# Nanobody design against UPF0102 protein DCF89_09415

The target was UPF0102 protein DCF89_09415, from Flavobacteriales.

Target sequence: MTRKSAHIAIGRKGEIIALEHLRRQGHEILTTNWRHGKGELDIVSTMDQFIIITEVKTRSDSKYGEPHEDVDNRKQELLEETAEAYVNENCIDLELRFDIISITLQPQLLIDHIEDAF

Starting nanobody, numbered sequentially along the chain: EVQLVESGGGQVETGGSLRLSCQASGSTSSIYATAWFRQRPGKEREFVATIKNRDGRATYGSSVKGRFTISRDNAKSTVYLQMNSLKPEDTAVYYCYANYSGGESWGQGTQVTVSS

Here is the predicted structure of the unmutated complex.
């Protein structure tokens, strides 16, 4: 497995874990990896009268300590625009909420779900 | 970078109250949201509450809703967690977390022990 293929596999594993976590918490998954223009929504779900957009961050090992990919102002604006496109396209008038799920795979699985993170 | 220091932990009887503080330093104007998590004995770390910097919206985990209140004092760069009607199952190490434009930060944690 090449280094690039390993990173893709780690990200895919993280998304699967995040989906199972959201389902256990009572979310209904509407779509994944939804693209519009330059934006992408990792997971779109609904619960408690919200449309919830979840950004998934996955690390293979907690020992690497490098900063997580941040959601800076530009990325936040793009996510908000993309989410508005999603709800408009699907005729949804529920309030948007943006969550972050951080997943660390090694040495043991950690799932940190930050609700309403930005 | 943002650094976080928790305080206010301690021992309290069932039904009592405590107020936790999380003081932020460094690039505090870049914070998007501050949250509290807790780790109960033998359990995974779980979400407690978030307060968003932009509009002050607070979001709570179901186990603490109605009993805990998150608030902020921007002049002091401090976020508070008011914990009322405490139960033995609220015994945990409480961690402050910040999401900001340069990344994320965690505090070292403060112990809360609720005795019966």

Nothing here was measured; all structures and effects on binding are computational predictions.

## Trial 1: Arg54→Tyr

Arg54, in the binder's CDR2, formed a salt bridge with Glu80 on a target helix. Modelled in complex with the target, the Arg54→Tyr variant was seemingly a far weaker binder than the starting design, which remained the incumbent. It could not be placed reliably on the target. Tyrosine removed the positive charge, but without a dependable structure the loss could not be pinned on the salt bridge.

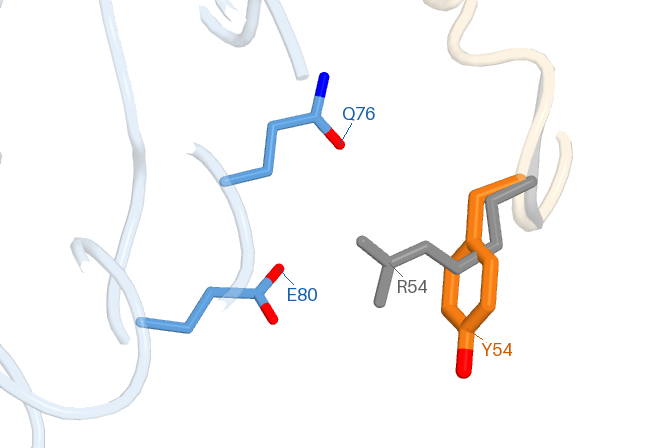
Arg54→Tyr laid onto the earlier design's pose near target Gln76 and Glu80, with the old side chain gray, the new one orange and target residues blue. The close-ups each come from a single predicted structure, whose polar contacts are dashed; a bond that most other predictions lack is treated as absent in the text.

## Trial 2: Gly102→Lys

Gly102, in the binder's CDR3, only grazed Asp70 in a target loop. For Gly102→Lys, predicted binding was much lower, and the change was dropped. Lysine also just brushed Asp70, forming no salt bridge despite the opposite charges. The contacts did not explain the loss, though CDR3 may have depended on glycine's small size or backbone freedom here.

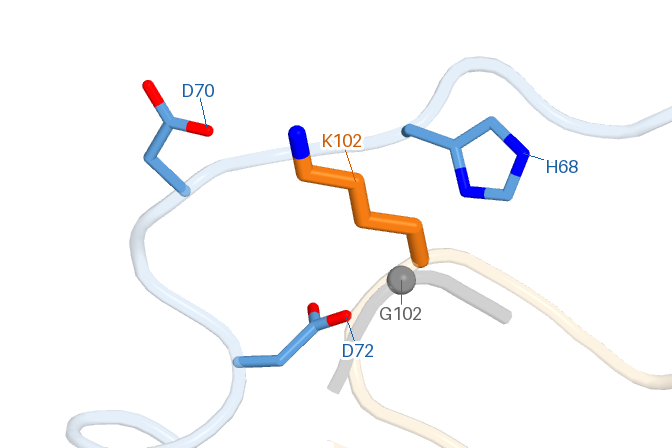
Gly102→Lys with target His68, Asp70 and Asp72.

## Trial 3: Arg54→Phe

The incumbent still had Arg54, paired with target Glu80. When Arg54→Phe was put into the binder, predicted affinity rose, and this variant became the incumbent. Phe54 made no lasting contact with the target, so the salt bridge appeared dispensable. The contacts explained neither the gain nor why phenylalanine fared so differently from tyrosine, which differs only by a hydroxyl.

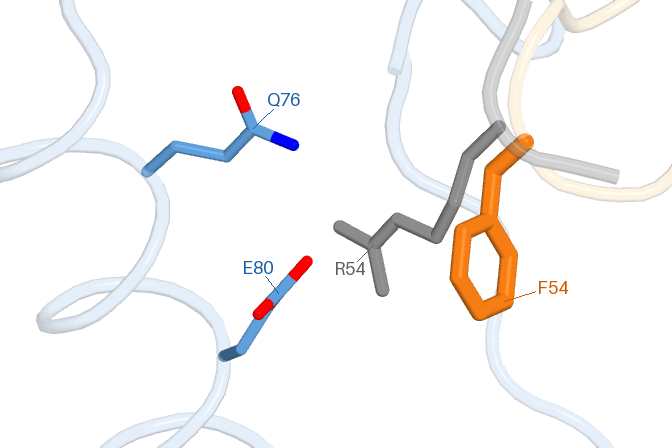
Arg54→Phe with target Gln76 and Glu80.

## Trial 4: Glu104→Asp

Glu104, in the binder's CDR3, formed a salt bridge with Lys57 on a target strand and also lay against the like-charged target Glu66. Benchmarked against the incumbent, the Glu104→Asp variant ranked lower for predicted binding and was set aside. Asp104 made only marginal contact with Lys57. Aspartate is one methylene shorter, and in this design it probably fell short of a good ion pair.

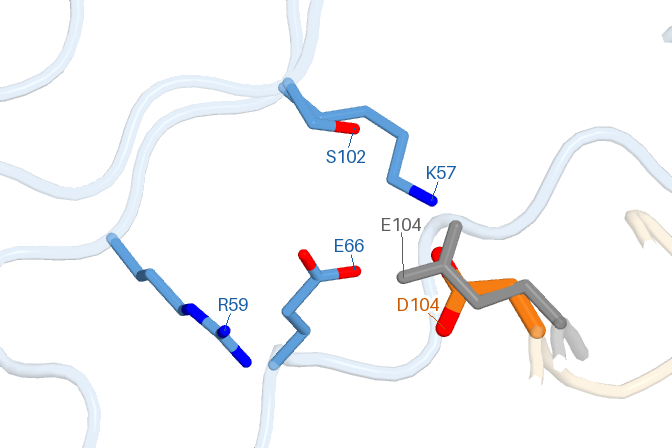
Glu104→Asp with target Lys57, Arg59, Glu66 and Ser102.

## Trial 5: Gly103→Arg

Gly103, also in CDR3, lightly brushed target Asp70. The predicted affinity of Gly103→Arg was compromised, so the incumbent stood. Arginine merely skimmed target Pro67 and His68, while binder Tyr32 lost its hydrogen bond to the backbone of target Asn73. The large side chain may have shifted the neighbouring loops without finding an acidic partner in return.

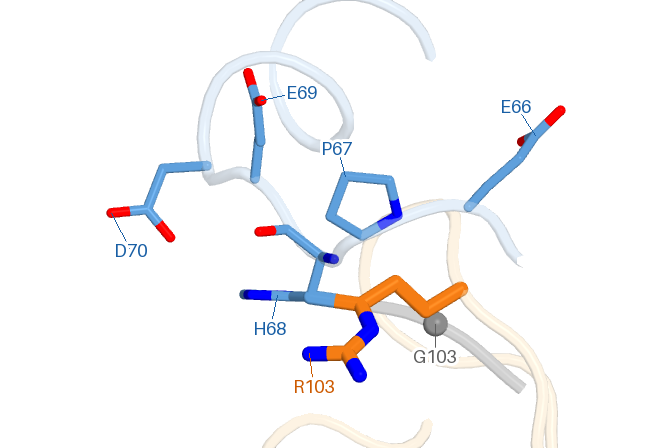
Gly103→Arg with the target stretch from Glu66 to Asp70.

## Trial 6: Tyr32→Val

Tyr32, in the binder's CDR1, hydrogen-bonded to target Asn73, including its backbone, and rested against target Gln76 and Phe118. Set against the incumbent, the computed affinity of the Tyr32→Val variant came out behind, and tyrosine stayed. Val32 retained only the contact with Phe118. A short, branched side chain was probably unable to span the gap between that residue and the helix carrying Asn73 and Gln76.

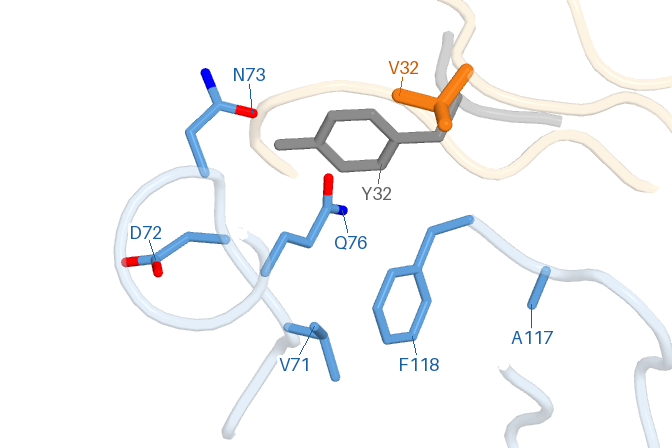
Tyr32→Val with target Val71, Asp72, Asn73, Gln76, Ala117 and Phe118.

## Trial 7: Thr59→Ile

Thr59, in the binder's CDR2, sat against Glu115 and Asp116 in the target's C-terminal loop and hydrogen-bonded to Asp116. In the modelled complex, Thr59→Ile seemed a far weaker binder, and it was discarded. No trustworthy binding pose emerged. Isoleucine keeps threonine's branching but is larger and has no hydroxyl, so it likely put a nonpolar group where the target's carboxylate needed a hydrogen-bond donor.

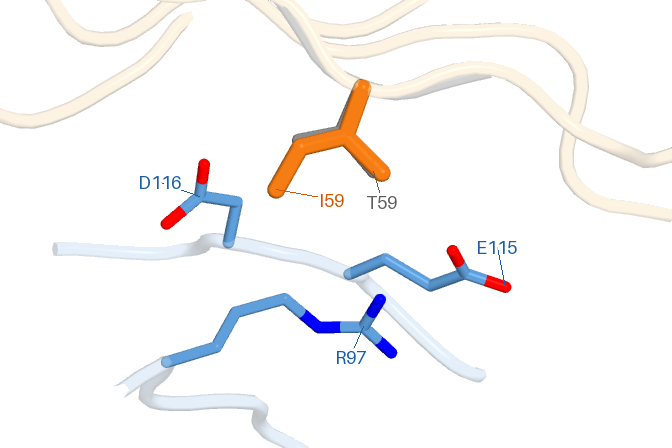
Tyr-free close-up of Thr59→Ile laid onto the earlier design's pose, with target Arg97, Glu115 and Asp116.

## Trial 8: Tyr97→Val

Tyr97, at the base of the binder's CDR3, packed against Ile114 on a target strand. For Tyr97→Val, computed binding was sharply lower, leaving the incumbent in place. The variant's position on the target was uncertain. Valine is hydrophobic but much smaller, and it may have left Ile114 uncovered or deprived CDR3 of the ring's support.

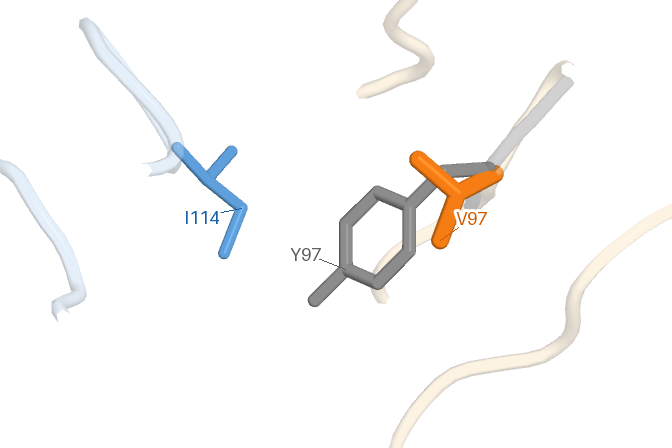
Tyr97→Val laid onto the earlier design's pose, with target Ile114.

## Trial 9: Lys52→Arg

Lys52, in the binder's CDR2, lay against target Asp116 and formed a salt bridge with it. With Lys52→Arg in the binder, predicted affinity fell steeply, and lysine was retained. The model gave no credible complex. Since the charge was unchanged, shape was the likelier problem: the broad guanidinium group may not have fitted beside binder Arg57 and Thr59, which also converged on Asp116.

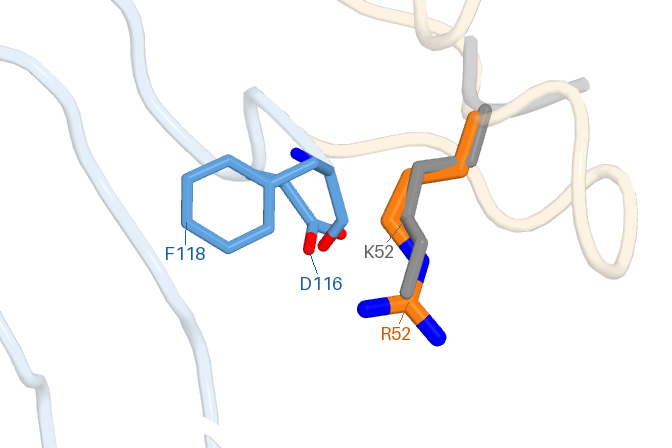
Lys52→Arg laid onto the earlier design's pose, with target Asp116 and Phe118.

## Trial 10: Gly103→Lys

Binder Gly103 had only its faint contact with target Asp70. Compared with the incumbent, the Gly103→Lys variant ranked lower for predicted binding and was not kept. Lysine found no stable partner on the target, and binder Thr59 stopped packing against target Glu115. As with arginine, a long basic side chain gained nothing substantial while a contact elsewhere disappeared, suggesting a shift in how the binder sat.

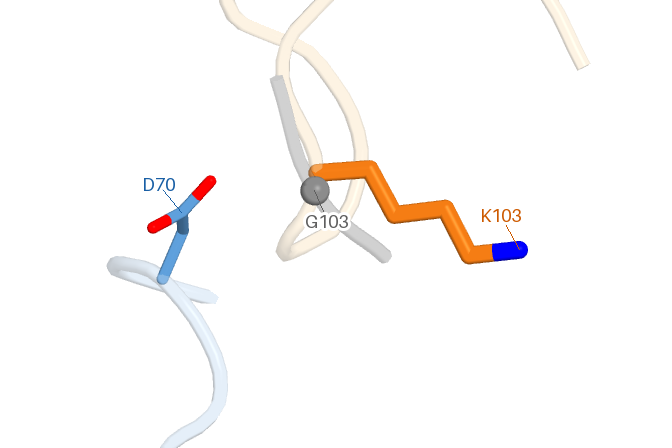
Gly103→Lys with target Asp70.

## Trial 11: Tyr32→Phe

Binder Tyr32 still held its hydrogen bonds to target Asn73 and its packing with Gln76 and Phe118. Predicted affinity for Tyr32→Phe was improved, and the variant, which also carried Phe54, became the incumbent. Phe32 gave up the hydrogen bonds but packed against target Val71, Asn73, Gln76 and Phe118. Binder Gly102 also gained a backbone-to-backbone hydrogen bond with Val71. Taken with the valine result, this suggested that the ring mattered more than the hydroxyl, whose removal may have let the target's loop settle closer.

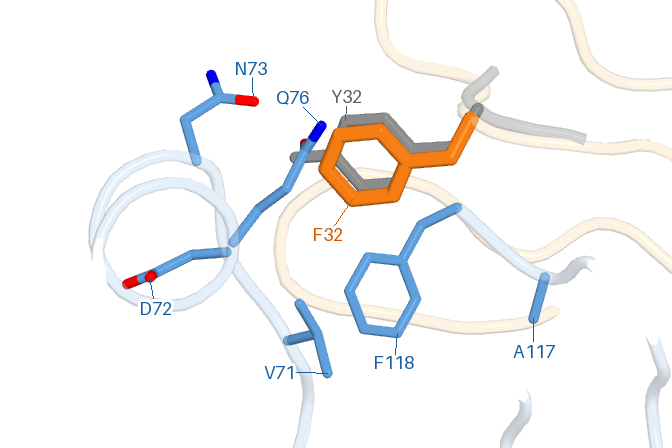
Tyr32→Phe with target Val71, Asp72, Asn73, Gln76, Ala117 and Phe118.

## Trial 12: Glu104→Asp

In the incumbent with Phe32 and Phe54, binder Glu104 formed a salt bridge with target Lys57. The predicted affinity of the Glu104→Asp variant came out far behind the incumbent's, and glutamate stayed. This time no reliable pose was found. Shorter reach may again have contributed, but the contacts did not show why the penalty was larger than in trial 4.

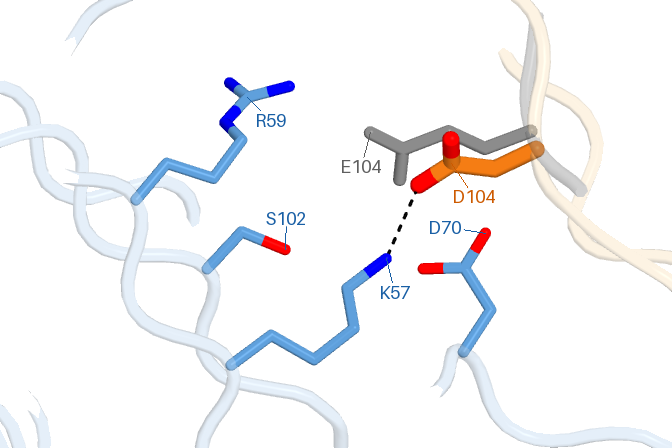
Glu104→Asp with target Lys57, Arg59, Asp70 and Ser102.

## Trial 13: Phe54→Lys

Phe54, in the binder's CDR2, had no persistent contact with the target. Modelled with the target, the Phe54→Lys variant was seemingly a stronger binder, and it took over as incumbent, carrying Phe32 with it. Lys54 just reached target Glu80 without forming a salt bridge. A flexible, charged side chain may have suited this spot near an acid better than an unpartnered ring. Charge alone could not explain the series, however, because phenylalanine had outperformed arginine.

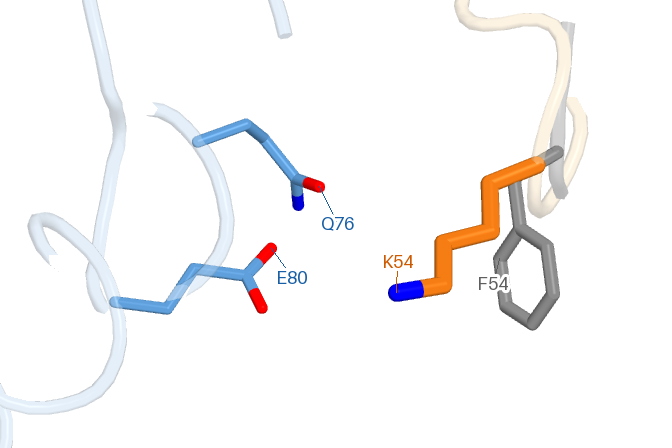
Phe54→Lys with target Gln76 and Glu80.

## Trial 14: Glu104→Pro

Binder Glu104 now formed salt bridges with both Lys57 and Arg59 of the target. For Glu104→Pro, predicted binding was far lower, and the change was rejected. Proline lost both bridges and only skimmed target Glu66. Binder Lys52 gained packing against target Phe118, but Phe32 lost its own. Binder Thr50 also came away from target Asp116, and binder Ser101 lost its hydrogen bond to the backbone of target Asn73. Removing the charge and stiffening CDR3 probably combined to unsettle the wider interface.

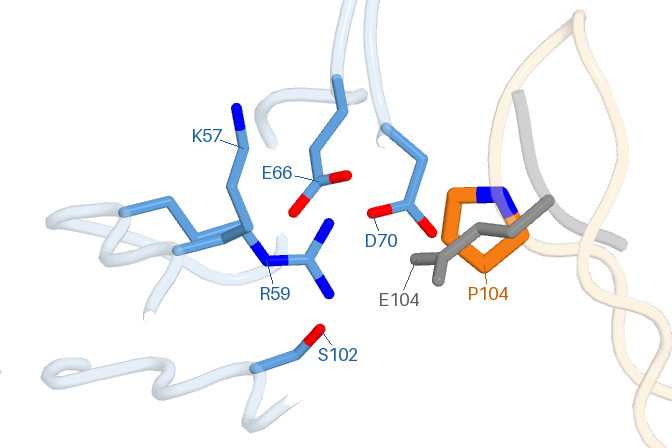
Glu104→Pro with target Lys57, Arg59, Glu66, Asp70 and Ser102.

## Trial 15: Glu104→Asp

With Phe32 and Lys54 in place, binder Glu104 still paired with target Lys57 and Arg59. When Glu104→Asp was put into this binder, predicted affinity roughly held, and the incumbent was kept. Asp104 preserved the salt bridge to Lys57 but lost the one to Arg59. Unlike in trial 4, the shorter acid reached Lys57, suggesting that this was the more important pairing and that tolerance of aspartate depended on the rest of the design.

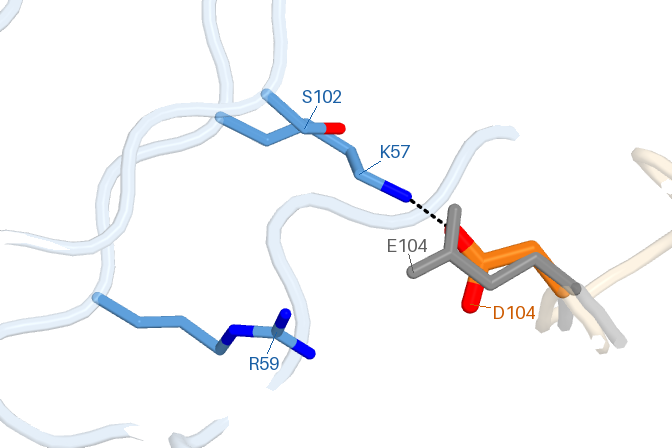
Glu104→Asp with target Lys57, Arg59 and Ser102.

## Trial 16: Tyr100→Phe

Tyr100, in the binder's CDR3, made only glancing contact with target Val71. Benchmarked against the incumbent, the Tyr100→Phe variant ranked about equally for predicted binding, and tyrosine remained. Phenylalanine made the same faint contact, so the hydroxyl seemed to contribute little. Binder Glu104 lost its salt bridge to target Arg59, again at no evident cost.

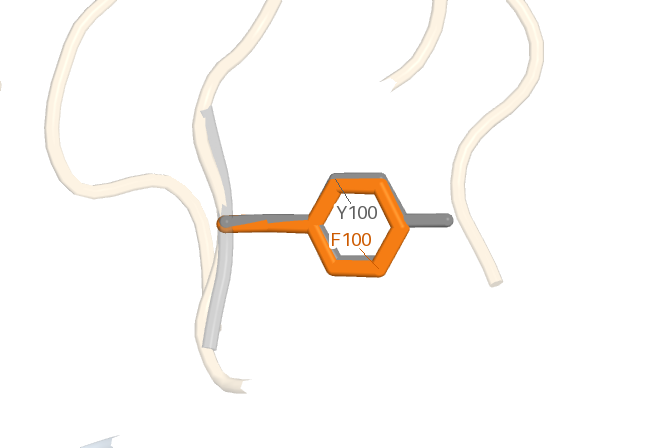
Tyr100→Phe, with no target residue close enough to be drawn.

## Trial 17: Thr59→Asp

Binder Thr59 packed against target Asp116 and hydrogen-bonded to it. The predicted affinity of Thr59→Asp was severely compromised, and threonine was kept. The variant had no convincing placement on the target. Aspartate likely replaced a hydrogen-bond donor with a charge repelled by target Asp116 and the neighbouring Glu115.

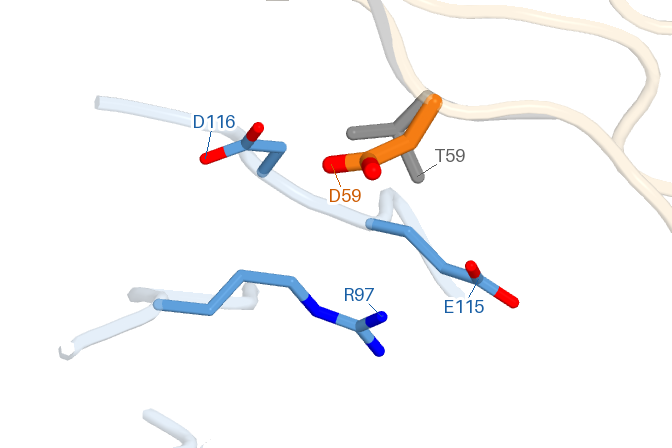
Thr59→Asp laid onto the earlier design's pose, with target Arg97, Glu115 and Asp116.

## Trial 18: Thr59→Glu

The incumbent's Thr59 still had its hydrogen bond and close contact with target Asp116. Set against the incumbent, the computed affinity of Thr59→Glu came out far behind, so it was not carried forward. The pose was again unreliable. A longer acid probably met the same repulsion as aspartate. Isoleucine had fared as poorly without any charge, which pointed to the missing hydroxyl as a shared cause.

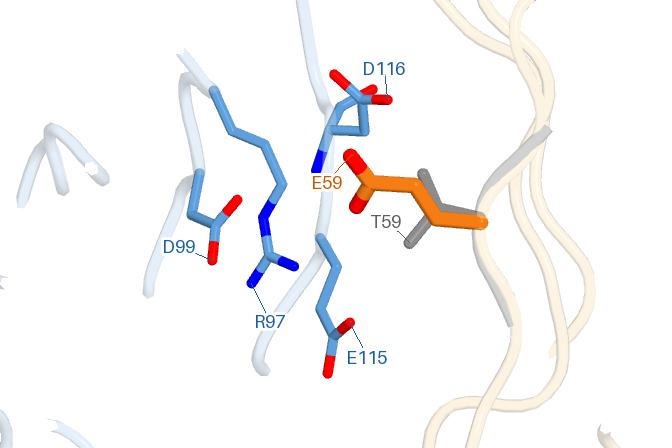
Thr59→Glu laid onto the earlier design's pose, with target Arg97, Asp99, Glu115 and Asp116.

## Trial 19: Gly102→Ser

Binder Gly102 made a main-chain hydrogen bond with the backbone of target Val71. In the modelled complex, the Gly102→Ser variant seemed a weaker binder, and glycine stayed. Serine kept no consistent target contact, and the adjacent binder Ser101 lost its hydrogen bond to the backbone of target Asn73. With both a small and a large replacement predicted to hurt, this part of CDR3 probably needed a conformation or close approach that glycine allowed best.

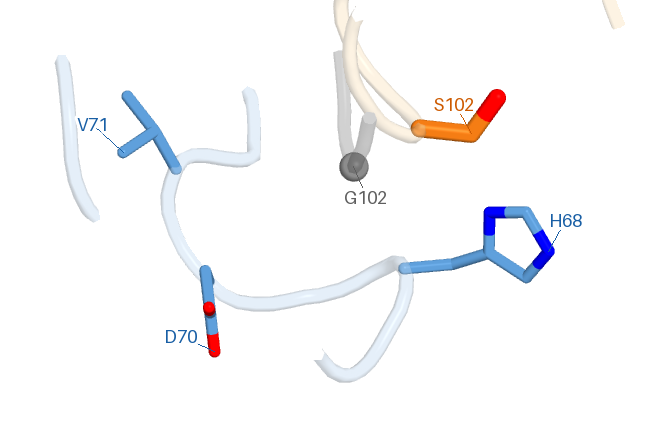
Gly102→Ser with target His68, Asp70 and Val71.

## Final design

The best design overall was the incumbent from trial 13, which differed from the start by Tyr32→Phe/Arg54→Lys. It was predicted to bind far better than the starting nanobody, and its interface was modelled with confidence.

Final sequence: EVQLVESGGGQVETGGSLRLSCQASGSTSSIFATAWFRQRPGKEREFVATIKNKDGRATYGSSVKGRFTISRDNAKSTVYLQMNSLKPEDTAVYYCYANYSGGESWGQGTQVTVSS

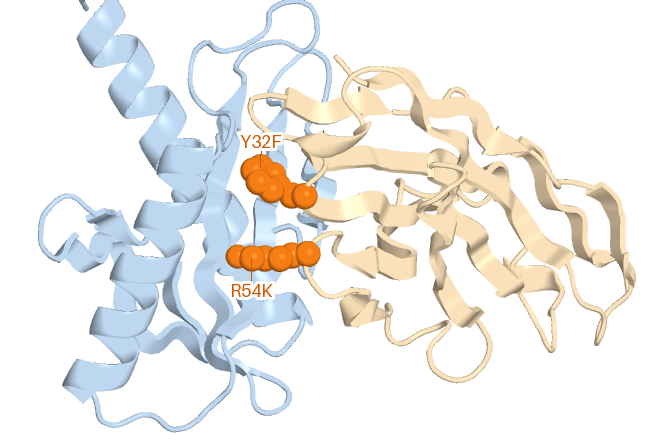
The whole final complex, with the target pale blue, the binder pale orange and the side chains changed by Tyr32→Phe/Arg54→Lys as orange spheres.

## What the predictions favored against this target

The target's C-terminal stretch carried much of the modelled interface. Target Asp116 was held by salt bridges from binder Lys52 and Arg57, a hydrogen bond from Thr59 and packing from Thr50. The predictions favored lysine over arginine at binder position 52, and a small hydroxyl-bearing side chain at 59, where isoleucine and both acids were strongly disfavored. Binder Tyr97 and Phe37 covered target Ile114, and shrinking Tyr97 to valine was costly.

Other contacts were present but never varied. Binder Arg45 and Trp106 met target Asp112, Phe47 and Thr50 met Glu115, Ala33 and Asn99 met Ala117, and Arg57 also reached Glu95 and the backbone of Leu96.

At target Val71, Asn73, Gln76 and Phe118, the predictions favored an aromatic ring from binder position 32, with phenylalanine ahead of tyrosine and valine behind both. Binder Ser101 and Gly102 hydrogen-bonded to the target backbone alongside it. Glycine was preferred at binder positions 102 and 103, and basic residues there gained no salt bridges despite the nearby target acids.

Target Lys57 called for an acid at binder position 104. Glutamate was the dependable choice, aspartate matched it in only one background, and proline was strongly disfavored. Binder position 100 accepted tyrosine or phenylalanine. At binder position 54, the predictions favored lysine and disfavored tyrosine, though neither preference could be traced to a firm contact with the target.